Antibody Fv variants against small nuclear ribonucleoprotein E

This site on small nuclear ribonucleoprotein E poses a problem of mixed chemistry. A short helix displays hydrophobic side chains among amides and arginines, and the loops and strands beside it leave backbone groups exposed. A binder has to cover the nonpolar surface while finding partners for the polar groups it buries. Every structure and binding outcome here comes from computation, and none is measured.

Target sequence: KVQPINLIFRHLQNRSRIQVWLYEQVNMRIEGCIIGFDEYMNLVLDDAEEIHSKTKSRKQLGRIMLKGDNITLLQSVST

Starting Fv: VH: EVQLVQSGAEVKKPGASVKVSCKASGYTFRSYWIHWVRQAPGQGLEWIGGILPKFDAIYYRRKFQGRVTMTADTSTSTVYMELSSLRSEDTAVYYCARLIMTMDITKEKEDYWGQGTLVTVSS VL: DVQVTQSPSSLSASVGDRVTITCRSSQSLLDSNQDITLSWYLHKPGKAPQLLIYDISKRASGVPDRFSGSGSGTDFTLTISSLQPEDFATYYCLQSSLESGTFGQGTKVEIK

The two are predicted to dock like this:
Amino acid sequence: KVQPINLIFRHLQNRSRIQVWLYEQVNMRIEGCIIGFDEYMNLVLDDAEEIHSKTKSRKQLGRIMLKGDNITLLQSVST
Amino acid sequence: EVQLVQSGAEVKKPGASVKVSCKASGYTFRSYWIHWVRQAPGQGLEWIGGILPKFDAIYYRRKFQGRVTMTADTSTSTVYMELSSLRSEDTAVYYCARLIMTMDITKEKEDYWGQGTLVTVSS
Amino acid sequence: DVQVTQSPSSLSASVGDRVTITCRSSQSLLDSNQDITLSWYLHKPGKAPQLLIYDISKRASGVPDRFSGSGSGTDFTLTISSLQPEDFATYYCLQSSLESGTFGQGTKVEIK
Repeated sequence: KVQPINLIFRHLQNRSRIQVWLYEQVNMRIEGCIIGFDEYMNLVLDDAEEIHSKTKSRKQLGRIMLKGDNITLLQSVST
Repeated sequence: EVQLVQSGAEVKKPGASVKVSCKASGYTFRSYWIHWVRQAPGQGLEWIGGILPKFDAIYYRRKFQGRVTMTADTSTSTVYMELSSLRSEDTAVYYCARLIMTMDITKEKEDYWGQGTLVTVSS
Repeated sequence: DVQVTQSPSSLSASVGDRVTITCRSSQSLLDSNQDITLSWYLHKPGKAPQLLIYDISKRASGVPDRFSGSGSGTDFTLTISSLQPEDFATYYCLQSSLESGTFGQGTKVEIK
């Protein structure tokens, strides 16, 4: 399994938003700006939102940390 | 214009450490990754790691974990790379660079490299 | 764990020749965005590496039209349509789609 370290580098530098899918969480994903990470892929997201997959509703979470072990996929947010 | 200017050549004995500096100018120093890449004689380019001063974010290639330390001094816009426990195979030209691989290519499409620093490890 | 292998390791050519260098990765370079980030560099002794191609096929600023890149998945090619005296150098591909980035081992282009 290959970790997307360079994707983290880009988003951290560019302050662009990233979408994060979590292990065993099919109904929602997290979106936010990466402001920190470590070697275990734990991420600190700023201005984070929880996005419900079916309704597309958004819940503001502020600044959160996501445990790397729970992350299944990282994707850039298009425009 | 973006410039990266490195410290001069070094000669070291096995077991010593070397600290190479890379002074940046022409851009917002804290906002961009500075990467370090080396080339040993007769060998290819090898990425070592990088630092993003804004968040004190640092990442080292696993091969170098434990022997390399990168730091940044915002007051002088200078990044340092220190490699310890030197061996003869660490003889190389060391480059600092802002690499396109971490850029937002919709905005910036260029690399910037330092001039290189020859580190020679000989007994 | 991504490995990138270039071929050939070296070649001899004359001015005016068409030169083709390949870069092959151990696995598909499609990232989670369905993008591939692969670059080509030129390196001469005593000088810093020079970016030639980014995103597989896009020429960097100031790079002549004789340089082109192509490829997909695991196989990528740098082509120099008509070799010039200044093109004798070592060429590297860099994948930065997966992990932090990996350079190929290099291809030395020498004068015949």

Numbering runs sequentially along each chain, without an antibody scheme. Binder residues are labelled heavy or light, and all others are the target's. Each candidate is made from and compared with the working design, the best so far, which is initially the starting Fv.

The first candidate has leucine in place of heavy Trp33 and asparagine in place of light Ser32. The tryptophan, in CDR-H1, lies against Phe9, Gln13 and Phe37 and hydrogen-bonds to the Phe9 backbone. The serine, in CDR-L1, meets the strand from Leu73 to Gln75. The modelled interface deteriorates sharply, and no reliable binding mode emerges. Leucine lacks the indole's breadth and hydrogen-bond donor, a plausible cost, though either edit could be responsible.

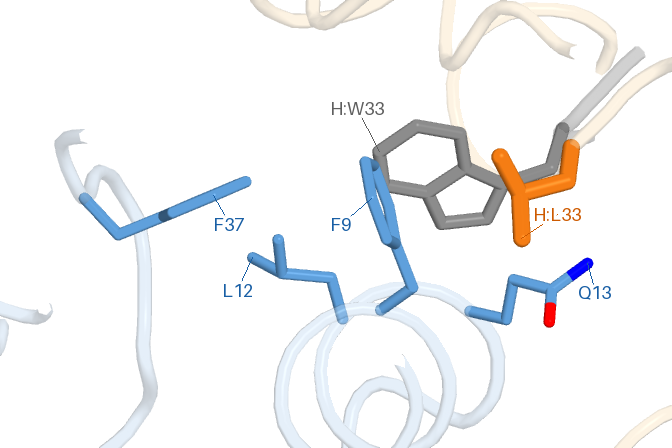
Leucine (orange) in place of heavy Trp33 (gray), with target residues Phe9, Leu12, Gln13 and Phe37 in blue. These views use one predicted model apiece and draw its polar contacts as dashes; the description keeps to bonds found in a majority of the models.

Next come alanine in place of heavy Tyr59, which covers Ile5, Phe9 and Phe37 from CDR-H2, and arginine in place of light Ser100, which touches Ile5 and Phe9 from CDR-L3. The predicted effect is strongly negative, leaving the Fv's placement uncertain. Removing a ring and adding a bulky cation may both suit this hydrophobic patch poorly.

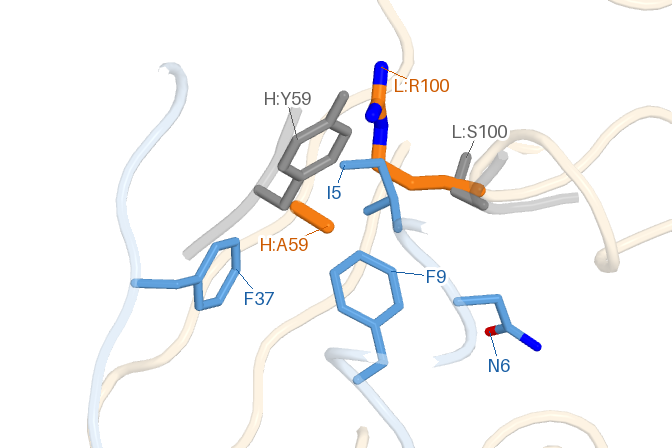
Heavy Ala59 and light Arg100, overlaid on the earlier pose near Ile5, Phe9 and Phe37.

Isoleucine in place of heavy Trp33, the ring over Phe9 and Phe37, is paired with aspartate in place of light Glu99, which rests on Val2 and forms main-chain hydrogen bonds with Gln3 and Asn6. This is predicted to diminish binding. Without a dependable structure, reduced coverage by the smaller side chains is only a possible reason.

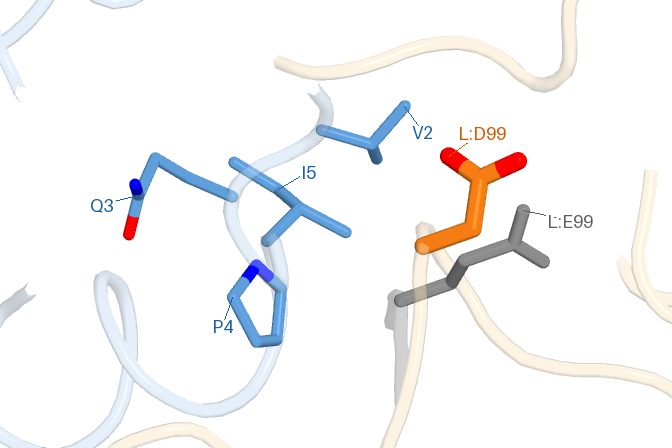
Aspartate in place of light Glu99, beside Val2, Gln3, Pro4 and Ile5.

Alanine in place of heavy Tyr59 returns with isoleucine in place of light Ser100 and arginine in place of light Thr37. The tyrosine and serine share Ile5 and Phe9, while the threonine grazes Arg10. The modelled interface deteriorates greatly and has no clear geometry. The missing ring is again a suspect, as is repulsion from Arg10.

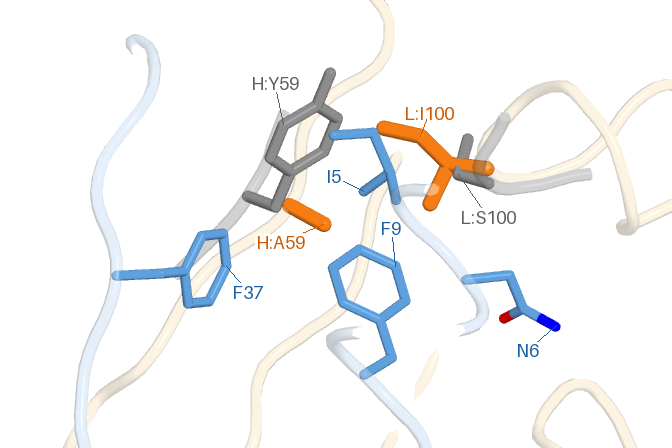
Heavy Ala59 and light Ile100, overlaid on the earlier pose near Ile5, Phe9 and Phe37.

Another candidate puts aspartate in place of heavy Lys54, glutamine in place of heavy Phe55 and tyrosine in place of light Asp31. The lysine sits near Arg15, the phenylalanine contacts Leu12 and Ile35, and light Asp31 has no consistent partner. The predicted effect is strongly positive, and all three edits enter the working design. Heavy Asp54 forms a salt bridge with Arg15, and heavy Gln55 lies against Leu12 and hydrogen-bonds to its backbone. Light Tyr31 covers Pro4, Leu73 and Leu74 and bonds to the Leu74 backbone. Nearby, light Gln34 gains Leu7 and Ser76, although light Ser32 and light Asn33 give up some hydrogen bonding. Turning repulsion into attraction and burying more nonpolar surface probably help, but the contributions cannot be separated.

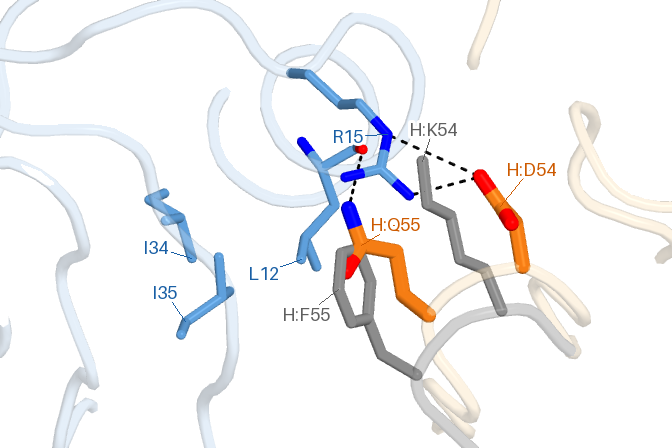
Heavy Asp54 and heavy Gln55 in place of lysine and phenylalanine, with Leu12, Arg15 and Ile35.

The following candidate has leucine in place of heavy Asp54, the partner of Arg15, and aspartate in place of light Tyr31, which spans Pro4 and the strand. It also has threonine in place of light Ser97, which hydrogen-bonds to Asn6 and the Ile5 backbone. Together they are predicted to diminish binding severely, with no trustworthy pose. Loss of the salt bridge and aromatic cover is a likely cause.

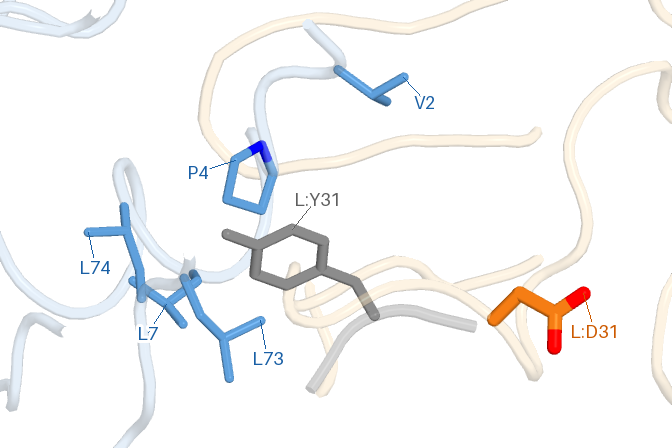
Aspartate in place of light Tyr31, overlaid on the earlier pose near Pro4, Leu73 and Leu74.

Arginine goes in place of heavy Tyr59, which now bonds to Gln3 besides covering the Phe9 patch. Leucines go in place of heavy Met103, which brushes Arg10 and Gln13, and light Tyr31, over Pro4 and the strand. The modelled interface deteriorates markedly, and its contacts cannot be assigned. Neither tyrosine's replacement offers an aromatic ring or hydroxyl, which may matter.

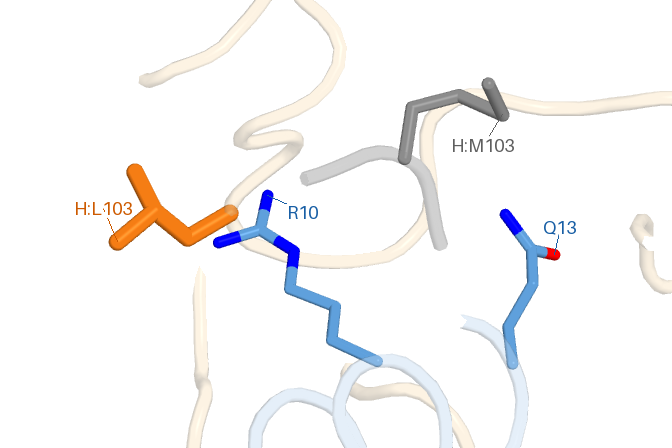
Leucine in place of heavy Met103, overlaid on the earlier pose near Arg10 and Gln13.

Alanine in place of light Ser32 accompanies arginine in place of light Gly101. The serine touches Leu73 and bonds to the Leu74 backbone, while the glycine just reaches Ile5. A strongly negative effect is predicted, without a settled pose. Alanine has no hydroxyl to offer, and arginine may not fit where glycine sits.

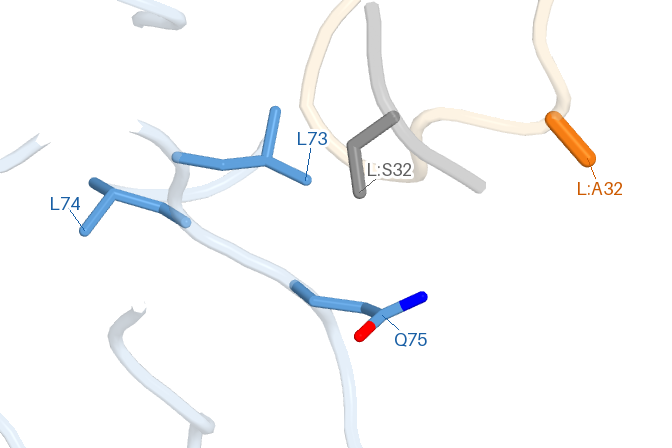
Alanine in place of light Ser32, overlaid on the earlier pose near Leu73, Leu74 and Gln75.

Isoleucine in place of heavy Trp33, against Phe9, Gln13 and Phe37, now comes with proline in place of heavy Met103, at the fringe of Arg10 and Gln13. The modelled interface deteriorates. Heavy Ile33 keeps Phe9 and Gln13 but loses Phe37 and the bond to the Phe9 backbone, and heavy His35 and heavy Trp47 also leave Phe9. Heavy Pro103 settles against Arg10 and the light chain gains hydrogen bonds, apparently too little to offset the thinner packing.

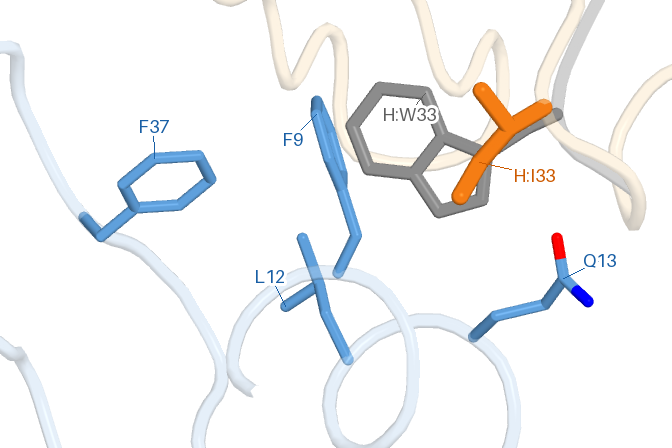
Isoleucine in place of heavy Trp33, with Phe9, Gln13 and Phe37.

The next edits are tyrosine in place of heavy Asp54, glutamine in place of light Thr37 and histidine in place of light Ser97. The aspartate pairs with Arg15, and both light residues hydrogen-bond to Asn6. The combination is predicted to diminish binding greatly and yields no convincing arrangement. It removes a charge pair and may crowd Asn6.

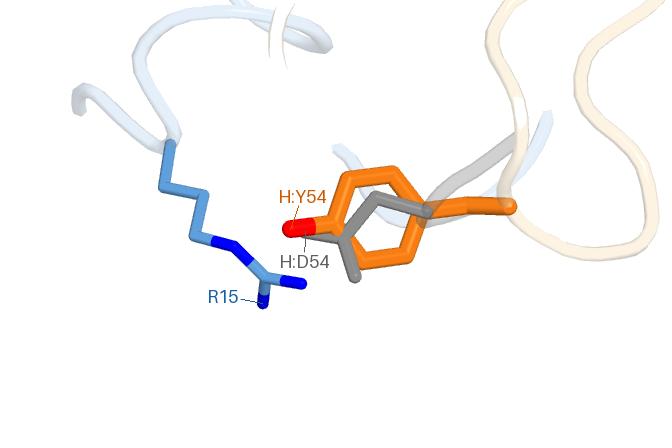
Tyrosine in place of heavy Asp54, overlaid on the earlier pose near Arg15.

Serine in place of heavy Asp104, which skims Asn14 from CDR-H3, is combined with leucine in place of light Ser32, beside Leu73 and Leu74. Here the predicted effect is heavily negative and the pose unresolved. Like alanine, leucine cannot supply the serine's bond to the strand, though the lost charge may also contribute.

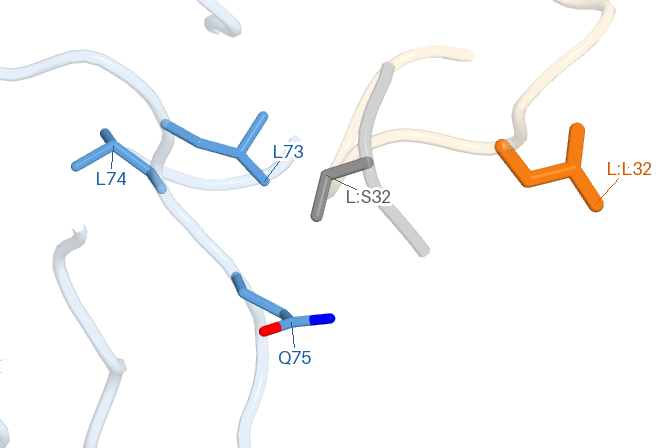
Leucine in place of light Ser32, overlaid on the earlier pose near Leu73, Leu74 and Gln75.

Arginine in place of heavy Ser31, marginally in contact with Gln13, joins aspartate in place of light Tyr31 and threonine in place of light Ser97. The tyrosine covers Pro4 and the strand, and light Ser97 bonds to Ile5 and Asn6. The modelled interface deteriorates substantially. Light Asp31 finds no stable partner, light Thr97 only grazes Pro4, and light Gln34 loses Leu7 and Ser76. Heavy Arg31 stays peripheral, so the light edits seem the likelier cause.

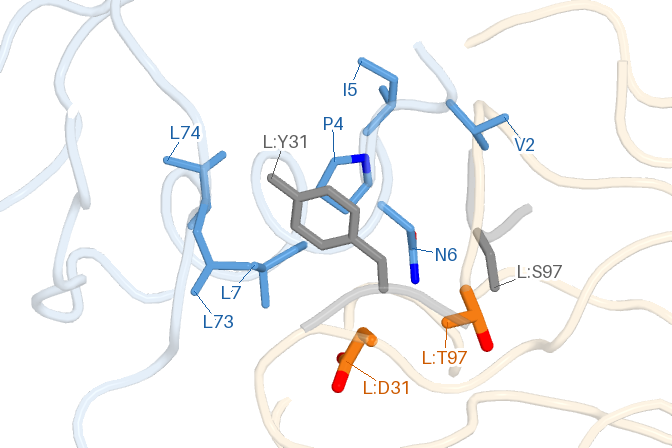
Light Asp31 and light Thr97 in place of tyrosine and serine, with Pro4, Ile5, Asn6, Leu73 and Leu74.

A further candidate carries threonine in place of light Gln34, which reaches Leu7 and Ser76, and serine in place of light Glu99, alongside Val2 and Gln3. These edits are predicted to diminish binding steeply. No reliable complex results, but the shorter side chains may fail to reach their partners.

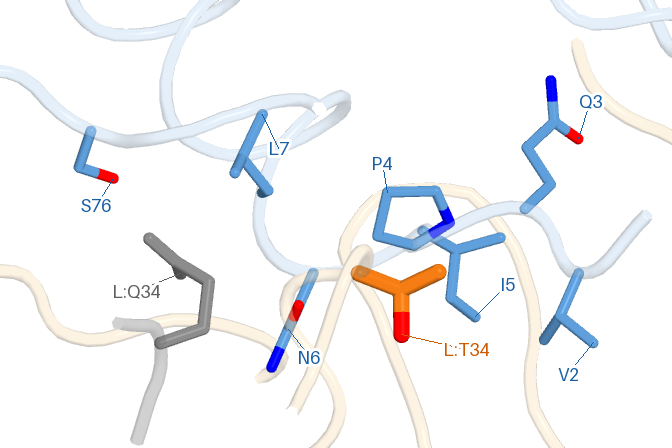
Threonine in place of light Gln34, overlaid on the earlier pose near Asn6, Leu7 and Ser76.

Leucine in place of heavy Trp33 reappears with valine in place of light Ser97 and leucine in place of light Gly101. The tryptophan covers the Phe9 patch, the serine bonds to Ile5 and Asn6, and the glycine borders Ile5. The predicted effect is large and negative. Heavy Leu33 still touches Phe9 but loses Phe37 and the Phe9 backbone bond, while both new light residues make only glancing contact. CDR-H3 contacts also shift, suggesting a less snug seat for the helix.

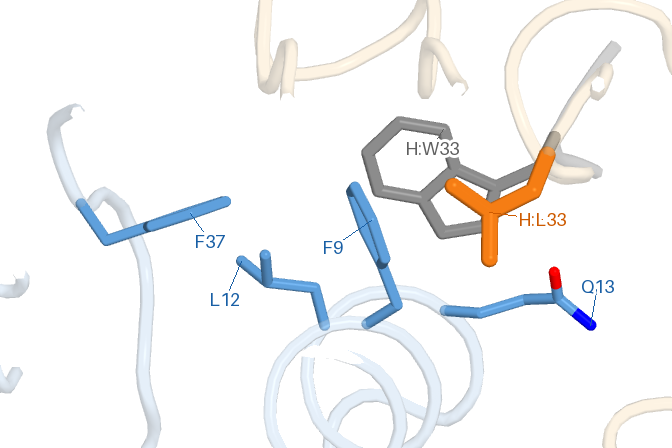
Leucine in place of heavy Trp33, with Phe9, Gln13 and Phe37.

Glutamate in place of heavy Asp104 comes with threonine in place of light Ser96. The aspartate scarcely reaches Asn14, and the serine brushes Ile5 and Asn6. The modelled interface improves, and both edits join the working design. Heavy Glu104 hydrogen-bonds to Asn14, heavy Met101 gains packing against Asn6, and heavy Thr102 adds a side-chain bond to Gln13. Light Thr96 remains marginal. Glutamate's extra reach is a reasonable explanation, although neither edit is tested alone.

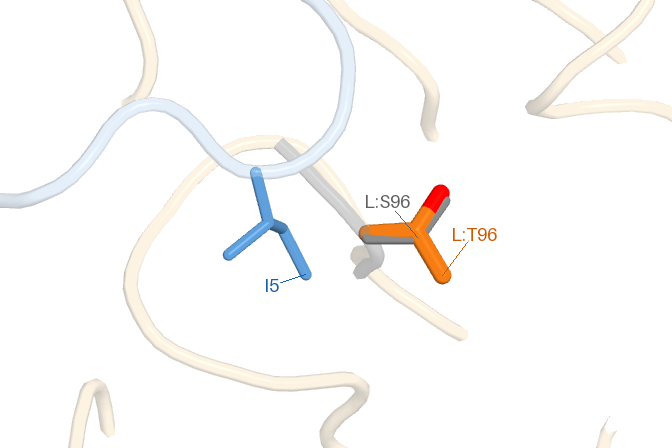
Threonine in place of light Ser96, beside Ile5.

The next candidate has asparagine in place of heavy Thr102, phenylalanine in place of heavy Glu104 and aspartate in place of light Tyr31. The threonine engages Phe9 and Gln13, the glutamate Asn14, and the tyrosine Pro4 and the strand. This is predicted to diminish binding sharply, leaving no credible pose, perhaps because helix and strand contacts are disturbed at once.

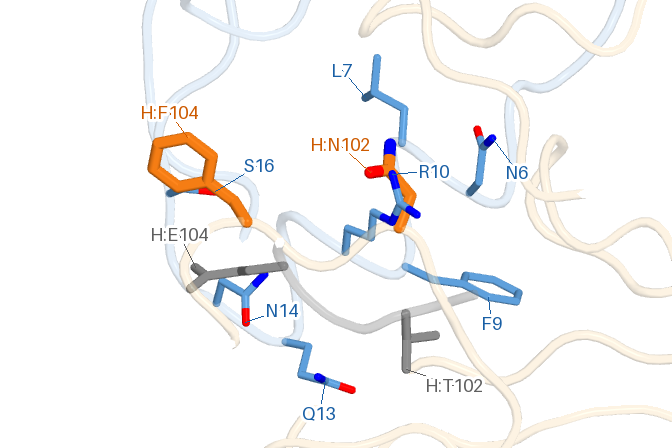
Heavy Asn102 and heavy Phe104, overlaid on the earlier pose near Phe9, Gln13 and Asn14.

The best design overall carries heavy Asp54, Gln55 and Glu104 with light Tyr31 and Thr96. Its modelled interface improves greatly on the start and is predicted with moderate confidence.

Final Fv: VH: EVQLVQSGAEVKKPGASVKVSCKASGYTFRSYWIHWVRQAPGQGLEWIGGILPDQDAIYYRRKFQGRVTMTADTSTSTVYMELSSLRSEDTAVYYCARLIMTMEITKEKEDYWGQGTLVTVSS VL: DVQVTQSPSSLSASVGDRVTITCRSSQSLLYSNQDITLSWYLHKPGKAPQLLIYDISKRASGVPDRFSGSGSGTDFTLTISSLQPEDFATYYCLQTSLESGTFGQGTKVEIK

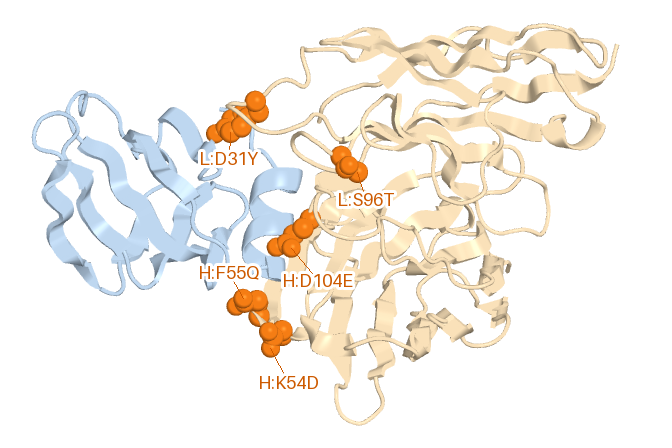
The final complex, with the target pale blue, the binder pale orange and side chains that differ from the start as orange spheres.

The predictions favor aromatic side chains that also hydrogen-bond: heavy Trp33 and heavy Tyr59 around Phe9 and Phe37, and light Tyr31 across Pro4, Leu73 and Leu74. Toward the helix's end, they favor an acid at heavy 54 for Arg15, an amide at heavy 55 for the Leu12 backbone, threonine at heavy 102 for Gln13 and glutamate at heavy 104 for Asn14. Small hydroxyl side chains appear to suit light 32 against the strand and light 37 and 97 around Asn6, while light 34 and 99 seem to need length. Because every candidate combines edits, these preferences remain inferences. The predictions argue against replacing those three aromatics, putting positive charge beside Arg15, or adding bulk at light 97, 100 and 101, where the Fv meets the start of the helix.